# Side-chain changes in a nanobody directed at a Palleronia I78 family protein

The target is a peptidase inhibitor I78 family protein from Palleronia.

Target sequence: MTNPIRFALVLSALGLAGCVDDTDMSSAAPDLVSQGEMPRFCRGAAAEEFSARPMDVITLPAEPDQGMYTVPGQIDDLFFYCTFSAEGRLVGVDRA

Starting nanobody, numbered sequentially along the chain: EVQLVESGGGLVQAGGSLRLSCVASGIIVEYYLLAWYRQPPGNERDWVATIYEDITKYADSVKGRFTVSRDNAKNTLYLQMNSLEPEDTATYYCWDMTNRIWGQGTLVTVSS

Computed backbone of the complex, before any changes:
């Protein structure tokens, strides 16, 4: 487990309004993503972050990057990277 | 080491055409997202076109005039530019998103 729960971010990803406990929280499977599944999860996360439809999102295979994984992607003229921890937790979605 | 080398830029009259080339080494162009960007004098780089597998995408300002393509046997990315306008004047770069590598650029000047 041990994913560092960024209290606000993880809670936002679960769709709750910041009044949840920070114990277990976590549903098990969705918090840790295998490398092969990272592009699919990145597509969904980027679509939400940038208010786009998932079908309009290009994501590439995850590549190891300094002990983590990086998924490059594009929506229209916007390029972004999703970052996953070594264990497979989505850390962030950032404009390139 | 990944390298991208652009060529084909030059001076052209408005309404004219040019084809830019980007020769890659260190990657196989077929498997990577490659894009063309351009930087007009004194401005930021703007996205122009993308190719990834069978997907191509274009900025609105160039749709219908520009075509991105690749030749896998020559490991080369192309940008065919037709109906050129003075606003297309820029240094054109190819970009490998995965490796975060830019080419050196090739200058296109469109005179009116």
């Amino acid at each position: 487990m041990t994913n560092p729960i960024r209290f606000a971010l993880v809670l936002s990803a679960l769709g709750l309004a910041g009044c949840v406990d920070d114990t277990d929280m976590s549903s098990a499977a969705p918090d840790l993503v295998s490398q092969g599944e990272m592009p699919r999860f990145c597509r969904g996360a980027a679509a939400e972050e940038f208010s786009a439809r998932p079908m309009d999102v290009i994501t590439l295979p995850a590549e190891p990057d300094q002990g983590m994984y990086t998924v490059p992607g594009q929506i229209d003229d916007l390029f972004f990277y999703c970052t996953f921890s070594a264990e497979g937790r989505l850390v962030g979605v950032d404009r390139a | 080491e990944v390298q991208l080398v652009e060529s084909g830029g030059g001076l052209v009259q408005a309404g004219g055409s040019l084809r830019l080339s980007c020769v890659a080494s260190g990657i196989i162009v077929e498997y990577y997202l490659l894009a063309w960007y351009r930087q007009p004098p004194g401005n930021e780089r703007d996205w122009v076109a993308t190719i990834y597998e069978d997907i191509t995408k274009y900025a609105d300002s160039v749709k219908g005039r520009f075509t991105v393509s690749r030749d896998n046997a020559k490991n080369t990315l192309y940008l065919q530019m037709n109906s050129l306008e003075p606003e297309d004047t820029a240094t054109y770069y190819c970009w490998d998103m995965t490796n975060r590598i830019w080419g050196q650029g090739t200058l296109v000047t469109v005179s009116s």

All structures and effects on binding are computed predictions, not measurements.

1. The first round makes two changes in the nanobody's CDR2, Y52->G and I55->L. Y52 lies against target I58 and L60, while I55 only grazes I58. Predicted affinity falls sharply, and the starting design remains the current lead. The variant has no reliable binding mode. Loss of the ring that covers two aliphatic side chains is a plausible cause, but the changes are not separated.

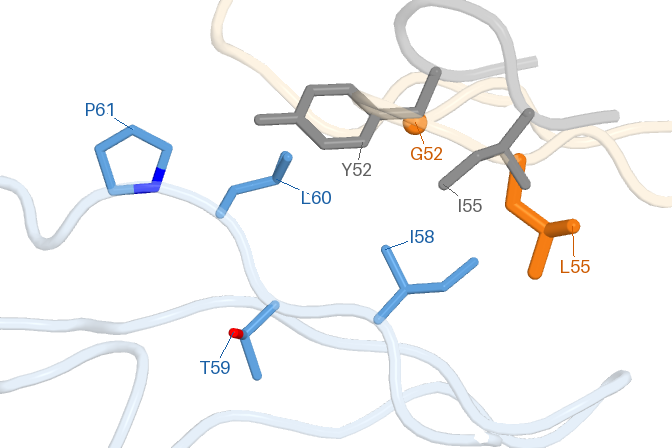
Y52->G and I55->L near target I58 and L60, with old side chains gray, new ones orange and target residues blue. Here and below, any dashes link polar atoms that lie close in one sampled model; the text goes by what most predictions agree on, which may be fewer bonds.

2. Y52->F is paired with R100->L in CDR3. Y52 touches target I58 and L60, and R100 forms a salt bridge with target D65 while resting on Y81. The result is a large predicted loss, and neither change is kept. No dependable complex emerges, so the missing hydroxyl, the missing arginine or both could be responsible.

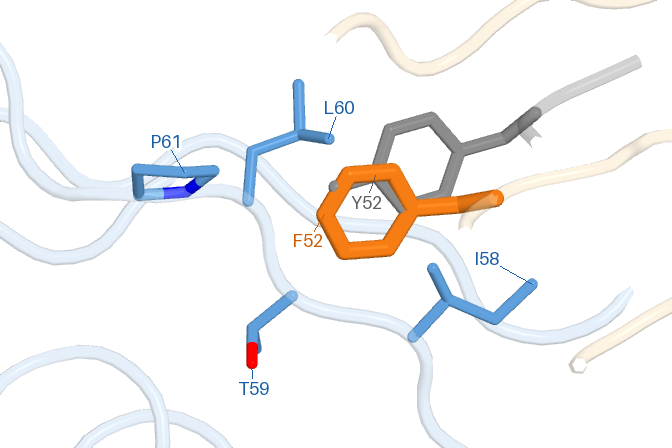
Y52->F beside target residues I58 to P61.

3. T98->Q alters a CDR3 residue that only brushes target L60, E63 and P72. Predicted binding is greatly improved, and the variant becomes the current lead. Q98 settles against target L60, while binder M97 loses contact with target F80. The longer side chain probably reaches a surface that short, beta-branched threonine cannot.

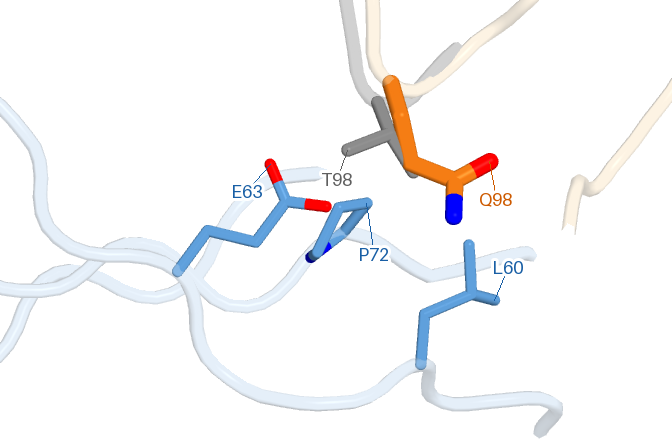
T98->Q with target L60, E63 and P72.

4. This round combines T50->N in CDR2 with M97->L in CDR3. T50 touches and hydrogen-bonds to target Q74; M97 sits among target P72, G73, F79 and Y81, with a backbone hydrogen bond to Y81. The pair is predicted to be advantageous and is carried forward. Both hydrogen bonds persist, N50 meets target F79, and L97 retains P72, F79 and Y81. Elsewhere, binder L33 and W95 gain target F79 and A96, respectively, and binder W47 leaves target D76. A closer fit around F79 may explain the gain, which cannot be assigned to either change.

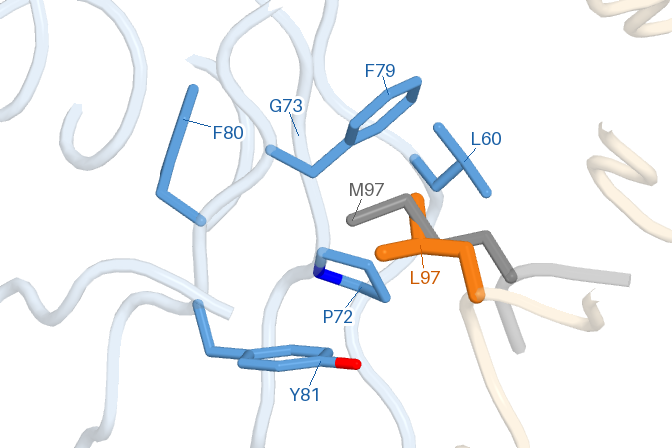
M97->L among target P72, G73, F79 and Y81.

5. W95->F shrinks a CDR3 aromatic residue that contacts target F79 and A96. Predicted binding is strongly reduced, so W95 stays. The variant cannot be placed with confidence, which suggests that a single ring is too small to do the work of the indole.

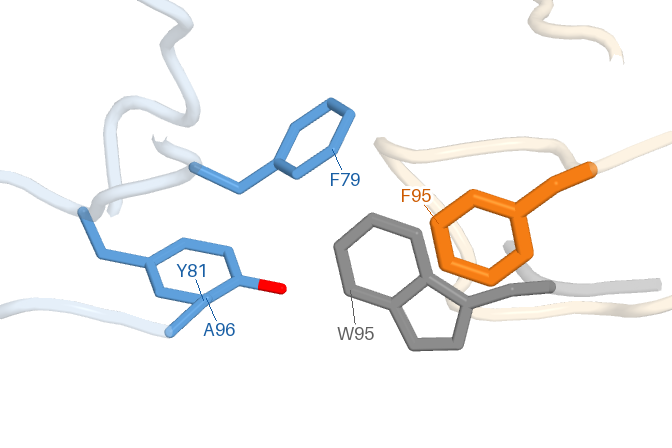
W95->F near target F79, Y81 and A96.

6. In CDR1, L33->D replaces a leucine lying against target L60 and F79. The change is predicted to be highly damaging and is dropped. No convincing interface forms, probably because burying a carboxylate between nonpolar side chains is costly.

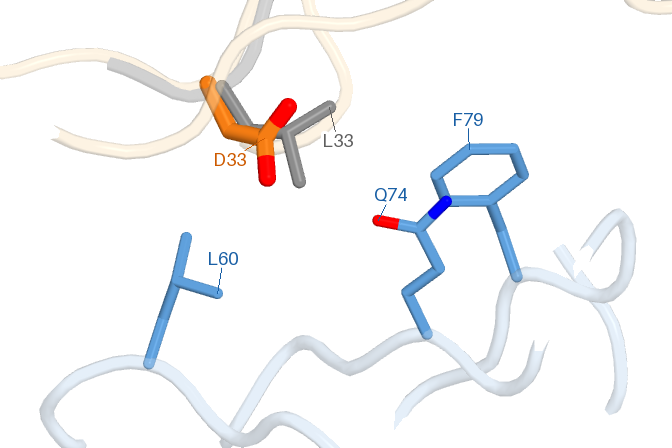
L33->D, overlaid on the earlier pose, with target L60, Q74 and F79.

7. L33->Y puts an aromatic ring at the same contact with target L60 and F79. Predicted affinity falls steeply, and leucine is retained. The binding geometry is uncertain; tyrosine may be too bulky here, implying that size matters as well as charge.

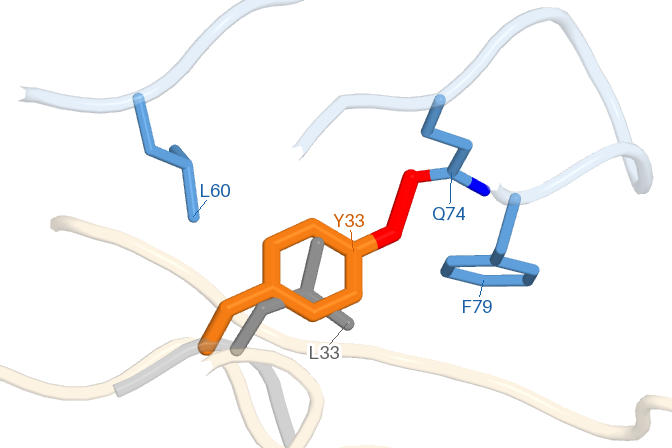
L33->Y facing target L60, Q74 and F79.

8. Y52->N exchanges the ring that touches target L60 in the current lead for a small amide. A large predicted loss follows, and Y52 is kept. There is no reliable complex to inspect, but asparagine presumably offers too little nonpolar surface to this target loop.

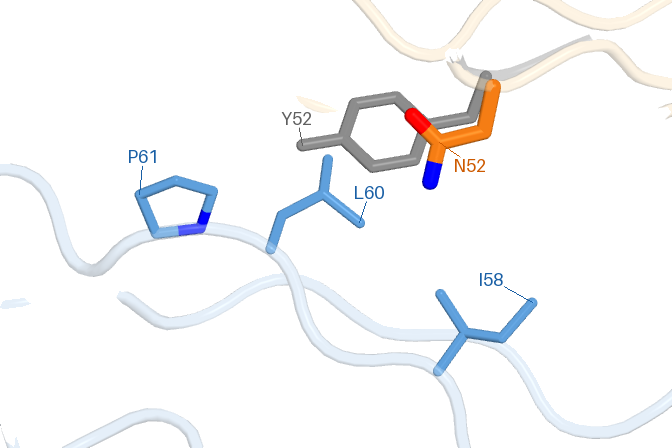
Y52->N, superposed on the earlier pose, near target I58, L60 and P61.

9. L97->F enlarges the residue that contacts target P72, F79 and Y81 and bonds to Y81 through the backbone. Predicted binding is greatly reduced, leaving the current lead in place. The variant finds no well-defined orientation. A rigid ring may not fit a site that accepts leucine and methionine.

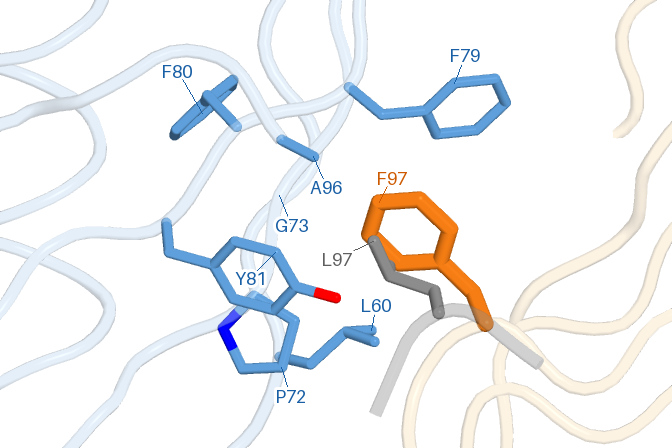
L97->F among target P72, G73, F79 and Y81.

10. L33->K and Y52->W are made together. Both original residues touch target L60, and L33 also meets target F79. The combination is predicted to be severely damaging and is discarded. With no trustworthy pose, a buried charge at position 33 and crowding at position 52 both remain possible causes.

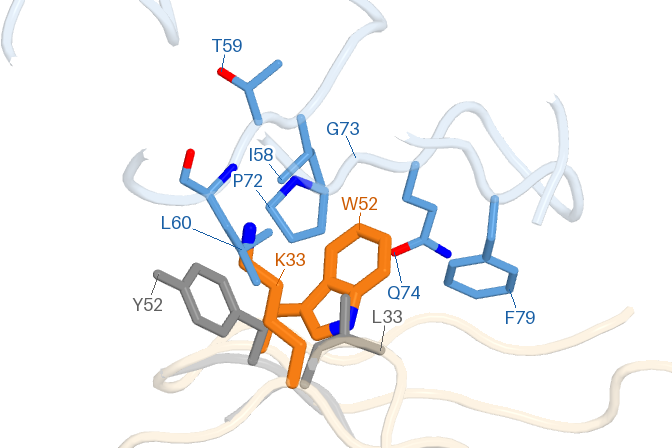
L33->K and Y52->W, overlaid on the earlier pose, around target I58, L60, Q74 and F79.

11. Q98->R lengthens the side chain resting on target L60 and adds a positive charge. Predicted affinity rises, making this variant the current lead. R98 forms a salt bridge with target E63, hydrogen-bonds to the backbone of target P61, and lies along E63 and P72. Binder Y52 also regains target I58. Arginine's reach and complementary charge probably account for the gain.

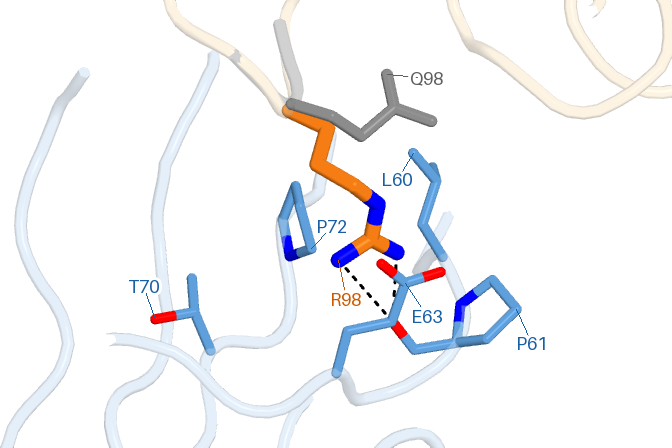
Q98->R with target L60, P61, E63 and P72.

12. L97->F is now made alongside R98, where the leucine contacts target P72, G73, F79 and Y81. The predicted loss is again large, and L97 stays. The complex is once more ill-defined, suggesting that the neighboring salt bridge cannot compensate for a poorly fitting ring.

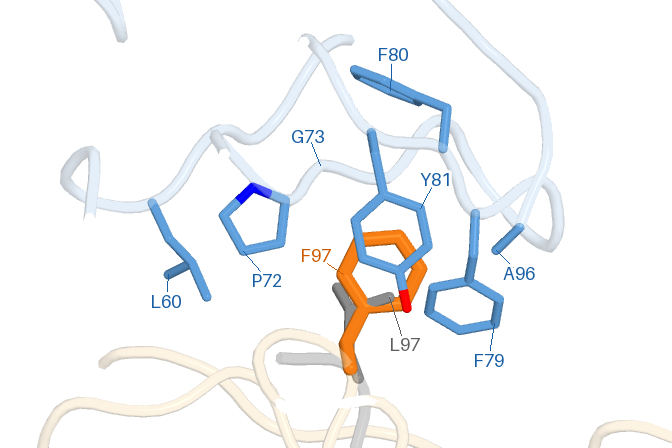
L97->F beside target P72, G73, F79 and Y81.

13. Y52->N is combined with R100->L. Y52 covers target I58 and L60, while R100 now touches target Y81 without its earlier salt bridge. Predicted affinity falls far below that of the current lead, and both changes are dropped. No reliable interface results. Y52->N alone is damaging in round 8, so little can be inferred about position 100.

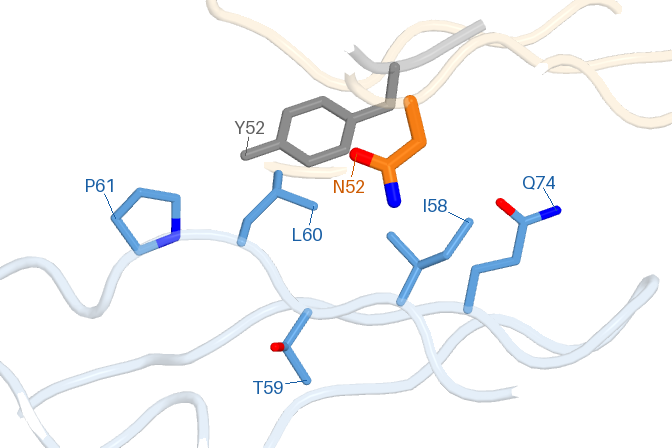
Y52->N, laid onto the earlier pose, with target I58, L60 and Q74.

14. L97->P alters the residue that lies against target P72, G73, F79 and Y81 and shares a backbone hydrogen bond with Y81. It is predicted to be very damaging and is not adopted. The nanobody's placement becomes uncertain. Proline lacks an amide hydrogen and restricts the backbone, so it could disrupt both the bond and the nonpolar fit.

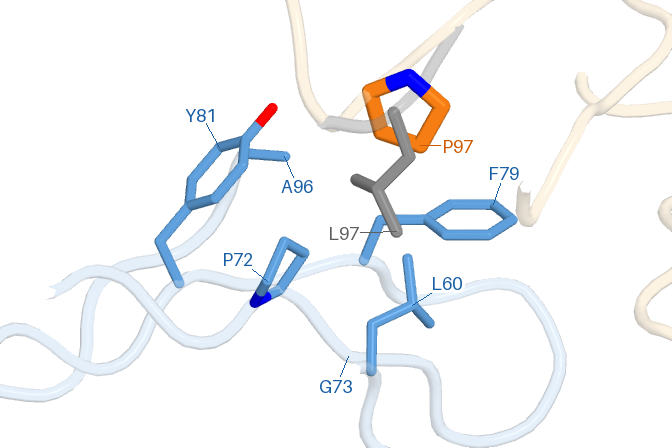
L97->P, superposed on the earlier pose, near target P72, G73, F79 and Y81.

15. L97->M and R98->V change adjacent CDR3 residues. L97 contacts target P72, G73, F79 and Y81, and R98 engages target P61, E63 and P72. Predicted binding is sharply reduced, and the current lead stands. M97 preserves leucine's contacts, but V98 only skims target L60, E63 and P72, and binder W95 loses target A96. Removal of arginine's salt bridge and hydrogen bond is the likelier cause, although the round does not isolate it.

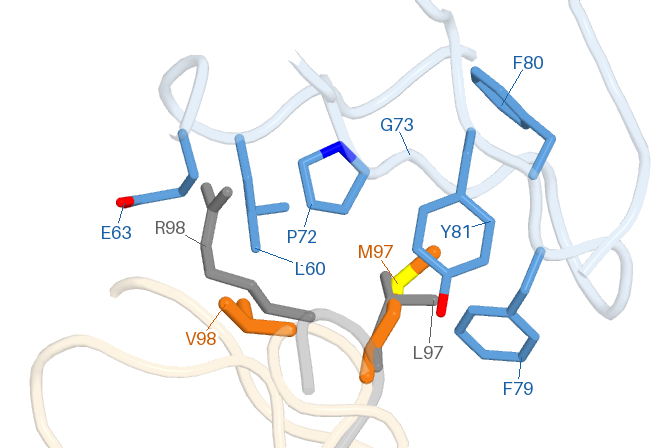
L97->M and R98->V with target L60, E63, P72, F79 and Y81.

16. L33->E introduces an acid where leucine meets target L60, Q74 and F79. The outcome is a large predicted loss, and the change is discarded. No credible binding mode is found. As with aspartate, the charge probably suits these largely nonpolar surroundings poorly.

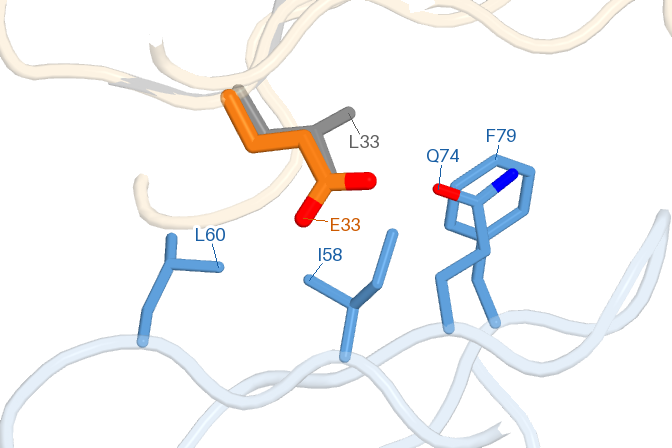
L33->E, overlaid on the earlier pose, beside target L60, Q74 and F79.

17. N50->I and R98->I replace two polar residues. N50 hydrogen-bonds to target Q74, while R98 pairs with target E63, bonds to the P61 backbone and touches P72. Predicted affinity falls markedly, and neither change is retained. The pose is unreliable. Isoleucine's side chain can make none of these polar interactions, which may explain the loss, but each change's share is unknown.

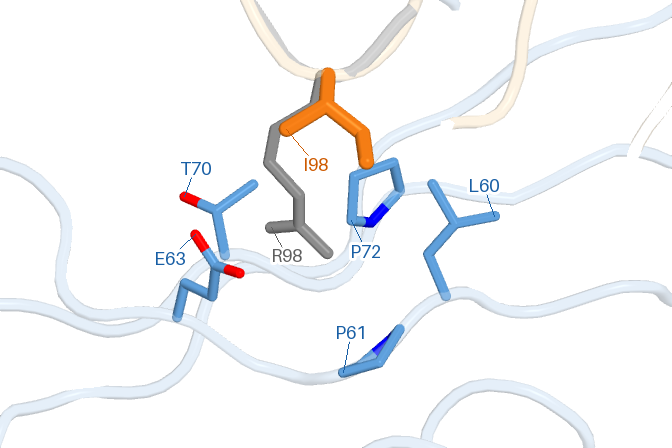
R98->I, laid onto the earlier pose, near target P61, E63 and P72.

The best design overall is that of round 11. It carries T50->N, M97->L and T98->R, has a confidently modelled interface, and shows a large predicted gain over the start.

Final sequence: EVQLVESGGGLVQAGGSLRLSCVASGIIVEYYLLAWYRQPPGNERDWVANIYEDITKYADSVKGRFTVSRDNAKNTLYLQMNSLEPEDTATYYCWDLRNRIWGQGTLVTVSS

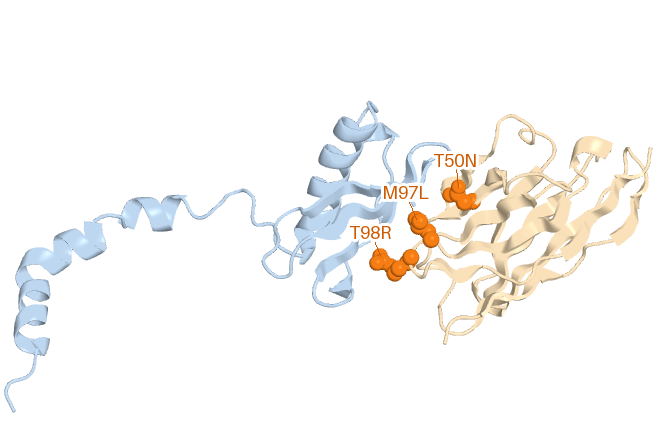
The final complex, with the target pale blue, the binder pale orange and side chains that differ from the start as orange spheres.

The predictions favor a closely fitted nonpolar core around target F79, supplied by binder L33, W95 and L97 together with the untested framework residues Y37 and W47. Position 33 prefers leucine, position 95 tryptophan, and position 97 leucine or methionine with its backbone hydrogen bond to target Y81 intact. Beside this core, tyrosine is favored at binder position 52, over target I58 and L60.

Among the polar contacts, the predictions favor a long side chain at binder position 98, especially arginine reaching target E63 and the P61 backbone. They are also consistent with keeping a small hydrogen-bonding residue at position 50 for target Q74 and arginine at position 100 against target Y81, although neither position is varied alone. They disfavor charge or a bulky ring at 33, a smaller ring at 95, phenylalanine or proline at 97, small residues at 52 and, more tentatively, beta-branched residues at 98.